# Tuning an antibody against a heavy-metal-associated domain

The target is a heavy-metal-associated domain-containing protein from Pseudomonadota, possibly just one domain of it.

Target sequence: MDLEVKGMHCQSCVKAIKRAIHALDDQASVDVDLAQSQVKVLASSLSAGDLQAAIEDAGFEVTSLRP

The binder is an antibody Fv, with a heavy chain (HC) and a light chain (LC).

Starting design: VH: QVQLVQSGAEVKKPGSSVKVSCKASGGTSSSPLSSWVRQAPGQGLEWMGWINTVVGMPNYAQKFQGRVIITADESSNTAYMELNSLKSEDTAVYYCAKRRPPKKRKKVDYGYRGFDIWGQGTMVTVSS VL: DIVLTQTPLSLPVSLGDQASISCRSSQSLLSSNGNTYLHWYLQKPGQSPKLLIYKVSNRVSGVPDRFSGSGSGTDFTLKISRVEAEDLGVYFCSQYGSGNRTTFGAGTKLELK

Backbone model:
Amino acid sequence: MDLEVKGMHCQSCVKAIKRAIHALDDQASVDVDLAQSQVKVLASSLSAGDLQAAIEDAGFEVTSLRP
Amino acid sequence: QVQLVQSGAEVKKPGSSVKVSCKASGGTSSSPLSSWVRQAPGQGLEWMGWINTVVGMPNYAQKFQGRVIITADESSNTAYMELNSLKSEDTAVYYCAKRRPPKKRKKVDYGYRGFDIWGQGTMVTVSS
Amino acid sequence: DIVLTQTPLSLPVSLGDQASISCRSSQSLLSSNGNTYLHWYLQKPGQSPKLLIYKVSNRVSGVPDRFSGSGSGTDFTLKISRVEAEDLGVYFCSQYGSGNRTTFGAGTKLELK
């Protein structure tokens, strides 16, 4: 699952995104690319909607989703 | 369960500033967003803004842009709201509020995105 | 910001009456994820607001079933089928929108005639 996420400008943003996703699925592999504004999630049972909700609940904006 | 405890009541003069604290304690998790809502006596609720306490990134309501500064200290689980250039119409109870975090899967509960965790409120009185 | 307009601002009732409160938004509250984050709060004197209804029609646990919410798009309604003394207070609608931004209606005071 690849997500395009606005508002990620610092390493604290990476921490916030990973915490938000791992609170729902601690087995998820989360890779955050600040330069590309992208979050890649692997090995997770969370739906695209679940991931979007987790990221939005951390104060970021999801602008696209790709399975 | 998460509890929000705010700093005590304050009396301020016009033109001064006030800084209210909100400490989150208890519970194993909470939303990283800490929000501020105020209520003048006999009046409705006004949302002021939020901050992500992990990032330190605030977002302000248009009405308060330029007068409010919301900050956070992640290490103490404390958020702060500072309101500058106080006027008599800023007399209000100031609340911090949070939403319940999403619940762990068996059935993911996305939460309400409404405020179901509120601080006790901090009365700020602005008078000469 | 999205403006929420509540009507009426004051709603005098007798115990046992039905009550109906309207909330209208300046634009559609339908989110891109298909949810409508329109909520209702009750604030009793001297208390913090309490969430009653979330996402238009869902009661928070412990809220009696005499409370019901309905609506879509820009028009929303909170109904109380039979008002009890514990229901008196000020009702606020609120919306949660893009950027985690929130606005409130001005409130409707439910009070005895």

Numbering runs sequentially along each chain, and residues without an HC or LC label belong to the target. Every structure and binding outcome here is computed, with nothing measured in the lab.

The starting design sits over a helix end and the following loop, E56 to G59. HC P32, L33 and W50 pack there, while HC N52, HC R99 and LC N100 hydrogen-bond to the backbone. HC R113 forms salt bridges with E56 and D57. To one side, HC V54 and V55 meet the helix carrying S12 to A16, and HC E74 pairs with K15 and R19. To the other, CDR-H3 reaches L24, D50 and A53.

Each candidate mutates the baseline, the best design so far.

## Candidate 1

The mutation is V to T at position 108 of the HC, where the valine packs against D50. Under this variant, predicted binding is essentially unaffected, and the baseline stays.

The threonine finds no stable partner, while LC N33 gains a hydrogen bond to E56. The valine's contact seems to count for little.

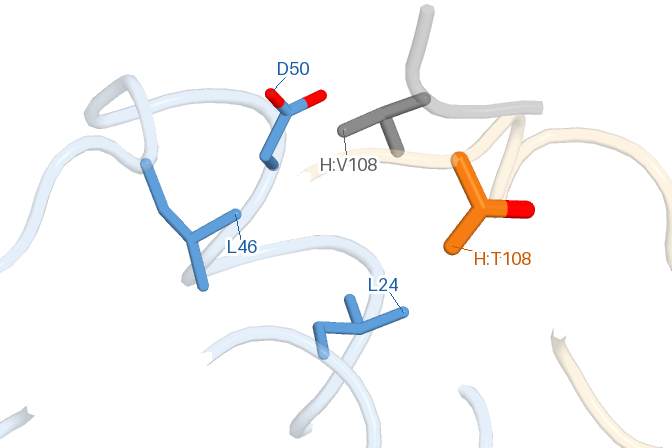
HC V to T at position 108 near L24, L46 and D50, with the old side chain gray, the new one orange and target residues blue. Dashes in these pictures mark polar contacts in a single prediction; some don't hold up in repeat predictions, and the text doesn't count them.

## Candidate 2

Next is N to T at position 52 of the HC. The asparagine hydrogen-bonds to the backbone of A58. Per the model, this probably lowers affinity, so it is dropped.

The threonine bonds to the D57 backbone instead and packs against A58 and G59. The binder shifts, and HC P32 and L33 lose A58. A shorter, branched side chain may be unable to hold the original alignment.

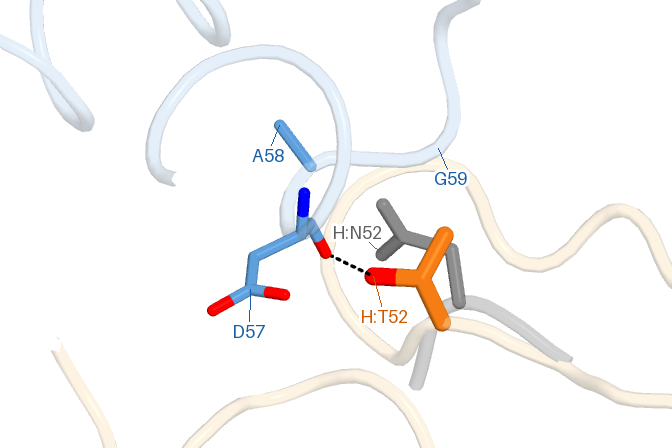
HC N to T at position 52 beside D57, A58 and G59, with the old binder laid onto the new pose.

## Candidate 3

This candidate makes L to T at position 33 of the HC, where leucine lies against D57, A58 and G59. Predicted binding suffers, and the leucine stays.

The threonine only grazes D57 and A58, and HC R113 loses its salt bridges to E56 and D57. Leucine's longer nonpolar side chain probably fills space in a way that steadies the neighboring contacts.

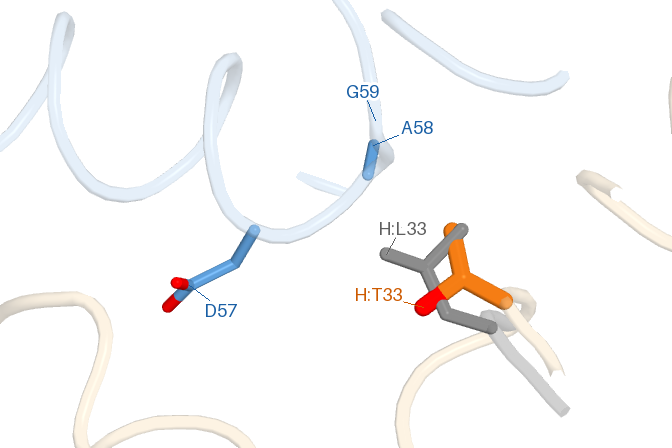
HC L to T at position 33, with D57, A58 and G59.

## Candidate 4

Two mutations come together: N to S at position 52 of the HC and N to G at position 100 of the LC. These asparagines bond to the backbone of A58 and E56, respectively. If tested, the pair is expected to come out far behind the baseline, and it is set aside.

The model finds no reliable pose. Disturbing both backbone anchors is a plausible cause, but the blame cannot be divided.

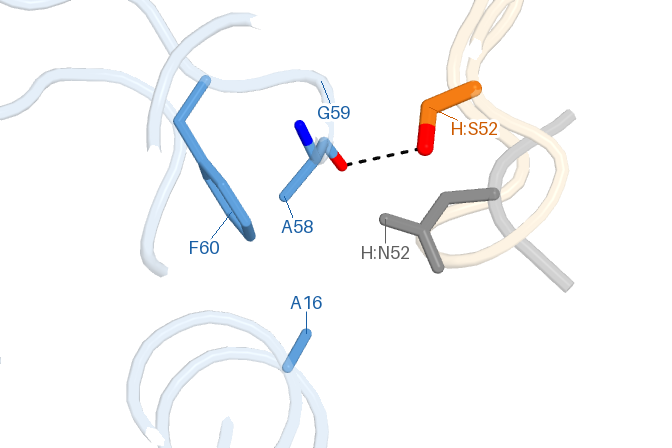
HC N to S at position 52, with A16, A58, G59 and F60.

## Candidate 5

Here the HC takes L to F at position 33 and Y to F at position 110. The leucine covers D57 to G59, and the tyrosine touches A53. Once both are in the sequence, predicted affinity is lower, so the baseline holds.

HC F110 spreads across L24, D50, A53 and A54. HC F33 keeps only D57, and HC V54 loses K15 and A16. This pair alone cannot tell us which mutation is responsible.

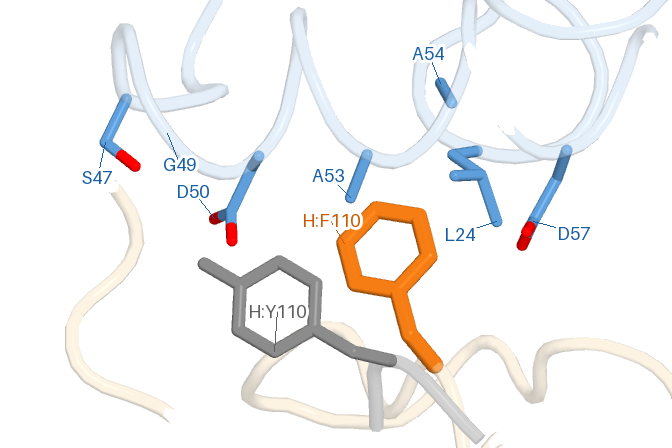
HC Y to F at position 110, with nearby residues including L24, D50, A53 and A54.

## Candidate 6

The mutation is V to E at position 108 of the HC, replacing the valine that rests on D50. The variant is predicted to bind about as well as the baseline, which remains in place.

The glutamate makes no lasting contact, and HC Y110 loses A53. An acid near D50 might be expected to repel, but this position can probably turn toward solvent.

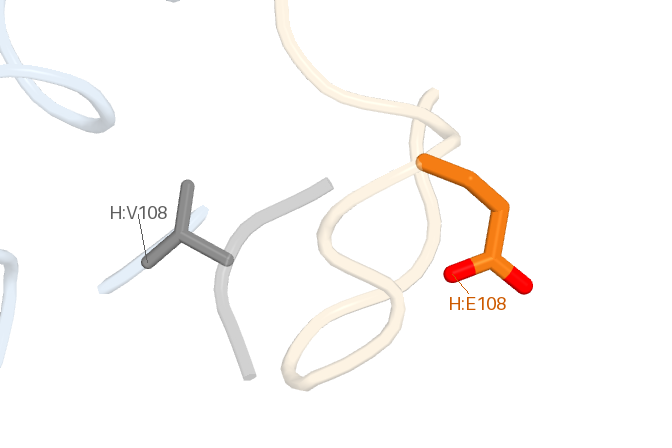
HC V to E at position 108, with the old binder laid onto the new pose and no target residue close enough to draw.

## Candidate 7

Now comes Y in place of L at position 33 of the HC, the leucine against D57, A58 and G59. Under this variant, the modelled interaction is disfavored, and the mutation is dropped.

No dependable pose emerges. With threonine also behind, this site seems to need a particular fit, and a rigid ring may be too bulky.

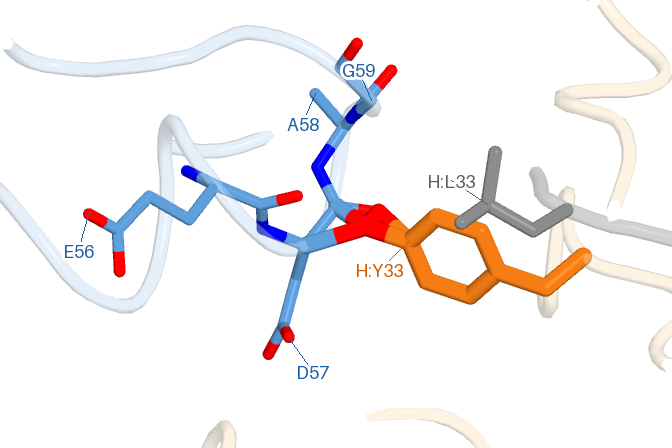
HC L to Y at position 33, with E56 through G59.

## Candidate 8

This candidate makes V to T at position 55 of the HC, where valine packs against S12 and C13. Per the model, it probably boosts affinity, and it becomes the baseline.

The threonine keeps those contacts, while LC N33 picks up Q52 and a hydrogen bond to E56. Threonine preserves valine's branched shape and adds a hydroxyl, which may suit these small, somewhat polar neighbors. It shows no hydrogen bond of its own, so the reason is uncertain.

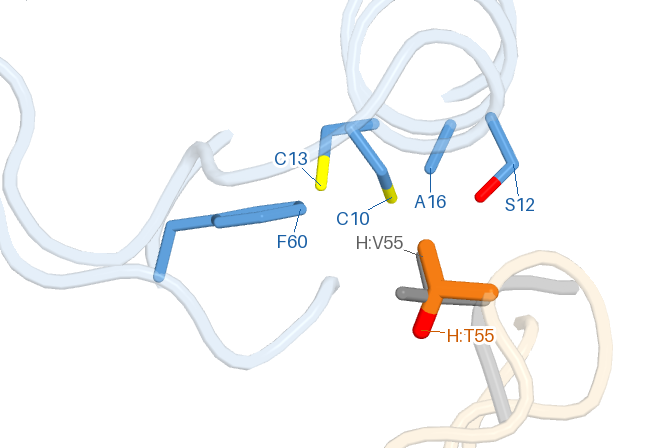
HC V to T at position 55, with C10, S12, C13, A16 and F60.

## Candidate 9

Next is T to D at position 55 of the HC, changing the threonine on S12 and C13. Predicted binding suffers badly, so threonine stays.

The model cannot place the binder with confidence. Aspartate gives up the branched shape shared by valine and threonine, and its charge is probably costly to bury here.

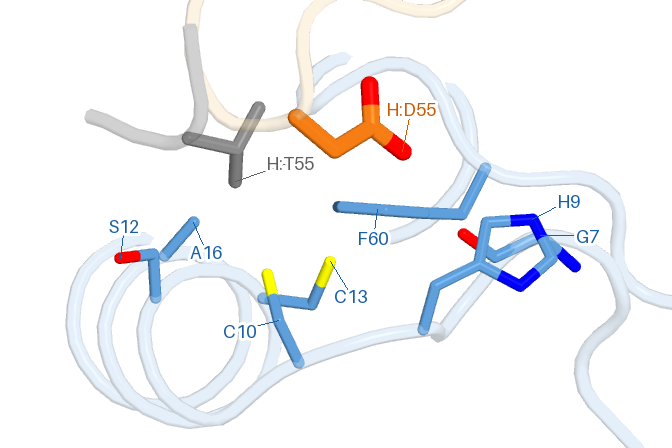
HC T to D at position 55, with nearby residues including H9, C10, S12 and C13.

## Candidate 10

The mutation is Y to F at position 110 of the HC, by itself. In the current baseline, the tyrosine touches L24, L46 and D50. If tested, this candidate is expected to come out ahead, and it is carried forward.

The phenylalanine packs against L24, D50, A53 and A54. HC K104 gains L24 and HC V108 gains D50, though HC T55 loses S12 and the LC loses contacts with Q52. Without its hydroxyl, the ring probably settles more easily on this largely nonpolar patch. That points to HC F33 as the liability in candidate 5, although the baselines differ.

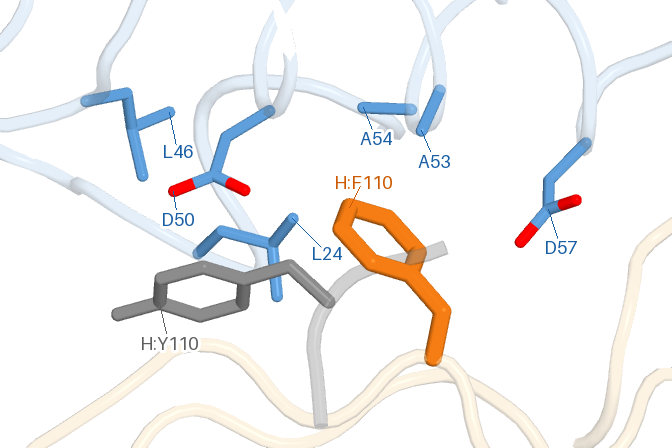
HC Y to F at position 110, with L24, L46, D50, A53, A54 and D57.

## Candidate 11

This one pairs L to Y at position 33 of the HC with N to G at position 100 of the LC. The leucine now packs against A58 and G59, and the asparagine bonds to the E56 backbone. With both in the sequence, predicted affinity is much lower, and neither is kept.

There is no trustworthy pose. The tyrosine was already unfavorable alone, and the glycine may add to the cost, but it is never tried separately.

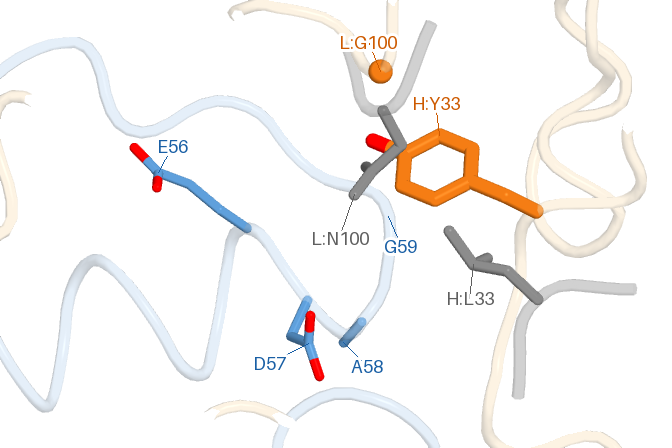
HC L to Y at position 33 and LC N to G at position 100, with E56 through G59.

## Candidate 12

The mutation is P to F at position 101 of the HC, a proline with no consistent target contact. The variant is predicted to be a worse binder than the baseline and is discarded.

The ring reaches A20 and A23, but HC V108 loses L24 and D50. Since other changes at HC 108 were tolerated, that loss may not explain much. The proline may instead matter for shaping CDR-H3.

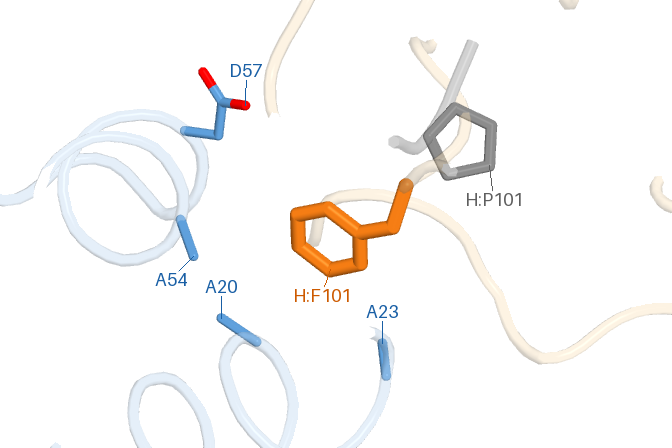
HC P to F at position 101, with A20, A23, A54 and D57.

## Candidate 13

The HC takes L to I at position 33 and R to G at position 99. The leucine touches A58 and G59, while the arginine grips D57 through a salt bridge and a backbone hydrogen bond. Under this variant, the modelled interaction is disfavored, so the baseline stands.

The glycine makes no stable contact, and the isoleucine touches only D57. The pose shifts, with HC N52 moving its bond from A58 to D57. This resembles the slip in candidate 2, and either mutation could cause it.

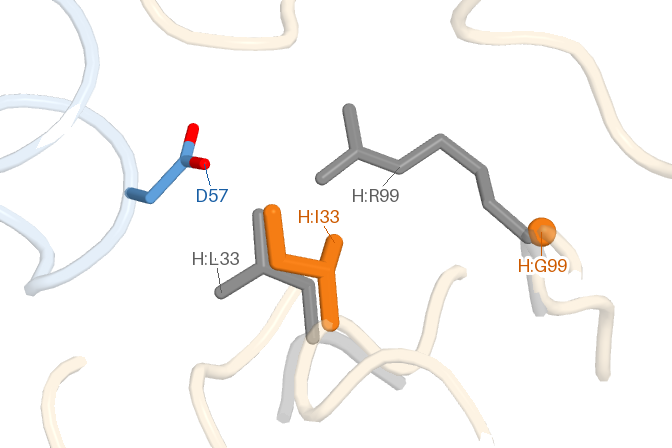
HC L to I at position 33 and R to G at position 99 near D57, with the old binder laid onto the new pose.

## Candidate 14

Here the HC gets L to H at position 33 and V to A at position 108. The leucine sits on A58 and G59, the valine on L24 and D50. Per the model, the pair probably lowers affinity sharply, and it is dropped.

The alanine retains the valine's partners, while the histidine only brushes D57. Earlier results at both positions make the histidine the likelier cause, though it is not isolated.

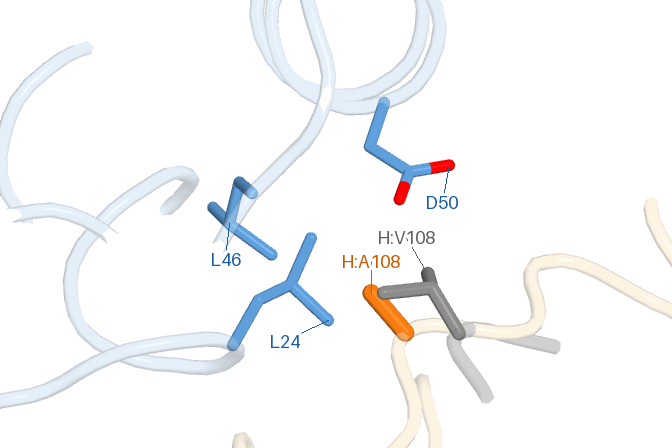
HC V to A at position 108, with L24, L46 and D50.

## Candidate 15

The HC mutations are T to I at position 53 and V to I at position 54. The threonine has no regular target contact, and the valine packs against K15 and A16. Predicted binding improves, and both are kept.

HC I53 still has no steady partner, and HC I54 touches the same residues as before. The larger side chains might pack more snugly or firm up CDR-H2, but the contacts don't explain the gain or say which mutation earns it.

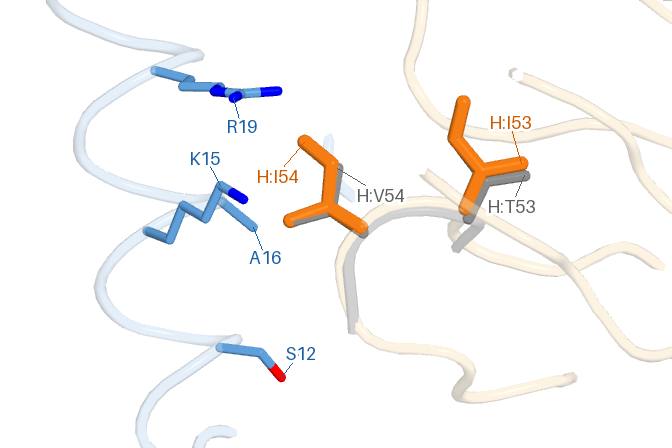
HC V to I at position 54 and T to I at position 53, with S12, K15, A16 and R19.

## The resulting design

Candidate 15 is the best overall, with a confidently modelled interface and far better predicted binding than the start. It carries I53, I54, T55 and F110, all in the HC.

Final design: VH: QVQLVQSGAEVKKPGSSVKVSCKASGGTSSSPLSSWVRQAPGQGLEWMGWINIITGMPNYAQKFQGRVIITADESSNTAYMELNSLKSEDTAVYYCAKRRPPKKRKKVDFGYRGFDIWGQGTMVTVSS VL: DIVLTQTPLSLPVSLGDQASISCRSSQSLLSSNGNTYLHWYLQKPGQSPKLLIYKVSNRVSGVPDRFSGSGSGTDFTLKISRVEAEDLGVYFCSQYGSGNRTTFGAGTKLELK

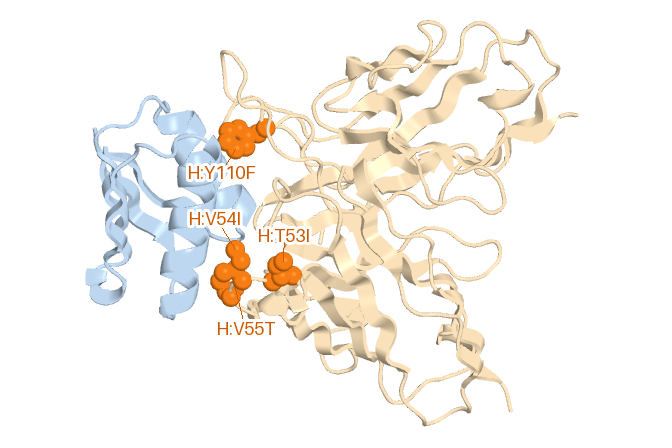
The whole final complex, with the target pale blue, the binder pale orange and side chains that differ from the start as orange spheres.

## What this target wants

The predictions favor a close fit around E56 to G59. That means leucine at HC 33 alongside HC W50, asparagines at HC 52 and LC 100 to bond with the backbone, and arginines at HC 99 and 113 facing the acidic helix end. The evidence for LC N100 and HC R99 comes from paired mutations, and HC W50 and R113 are never varied.

On one flank, the model favors a small, branched, uncharged residue at HC 55 against C13, with threonine the best tried. Isoleucines at HC 53 and 54 help as a pair, the latter lying on K15 and A16. Nearby, HC M57 packs against H9, C13 and F60, and HC E74 pairs with K15 and R19. On the other flank, phenylalanine at HC 110 is favored for the patch around L24, A53 and A54, while HC 108 tolerates threonine or glutamate.

The predictions argue against rings or a short polar residue at HC 33, shortening HC N52, aspartate at HC 55, and trading HC P101 for a bulky ring, even one that reaches more of the target.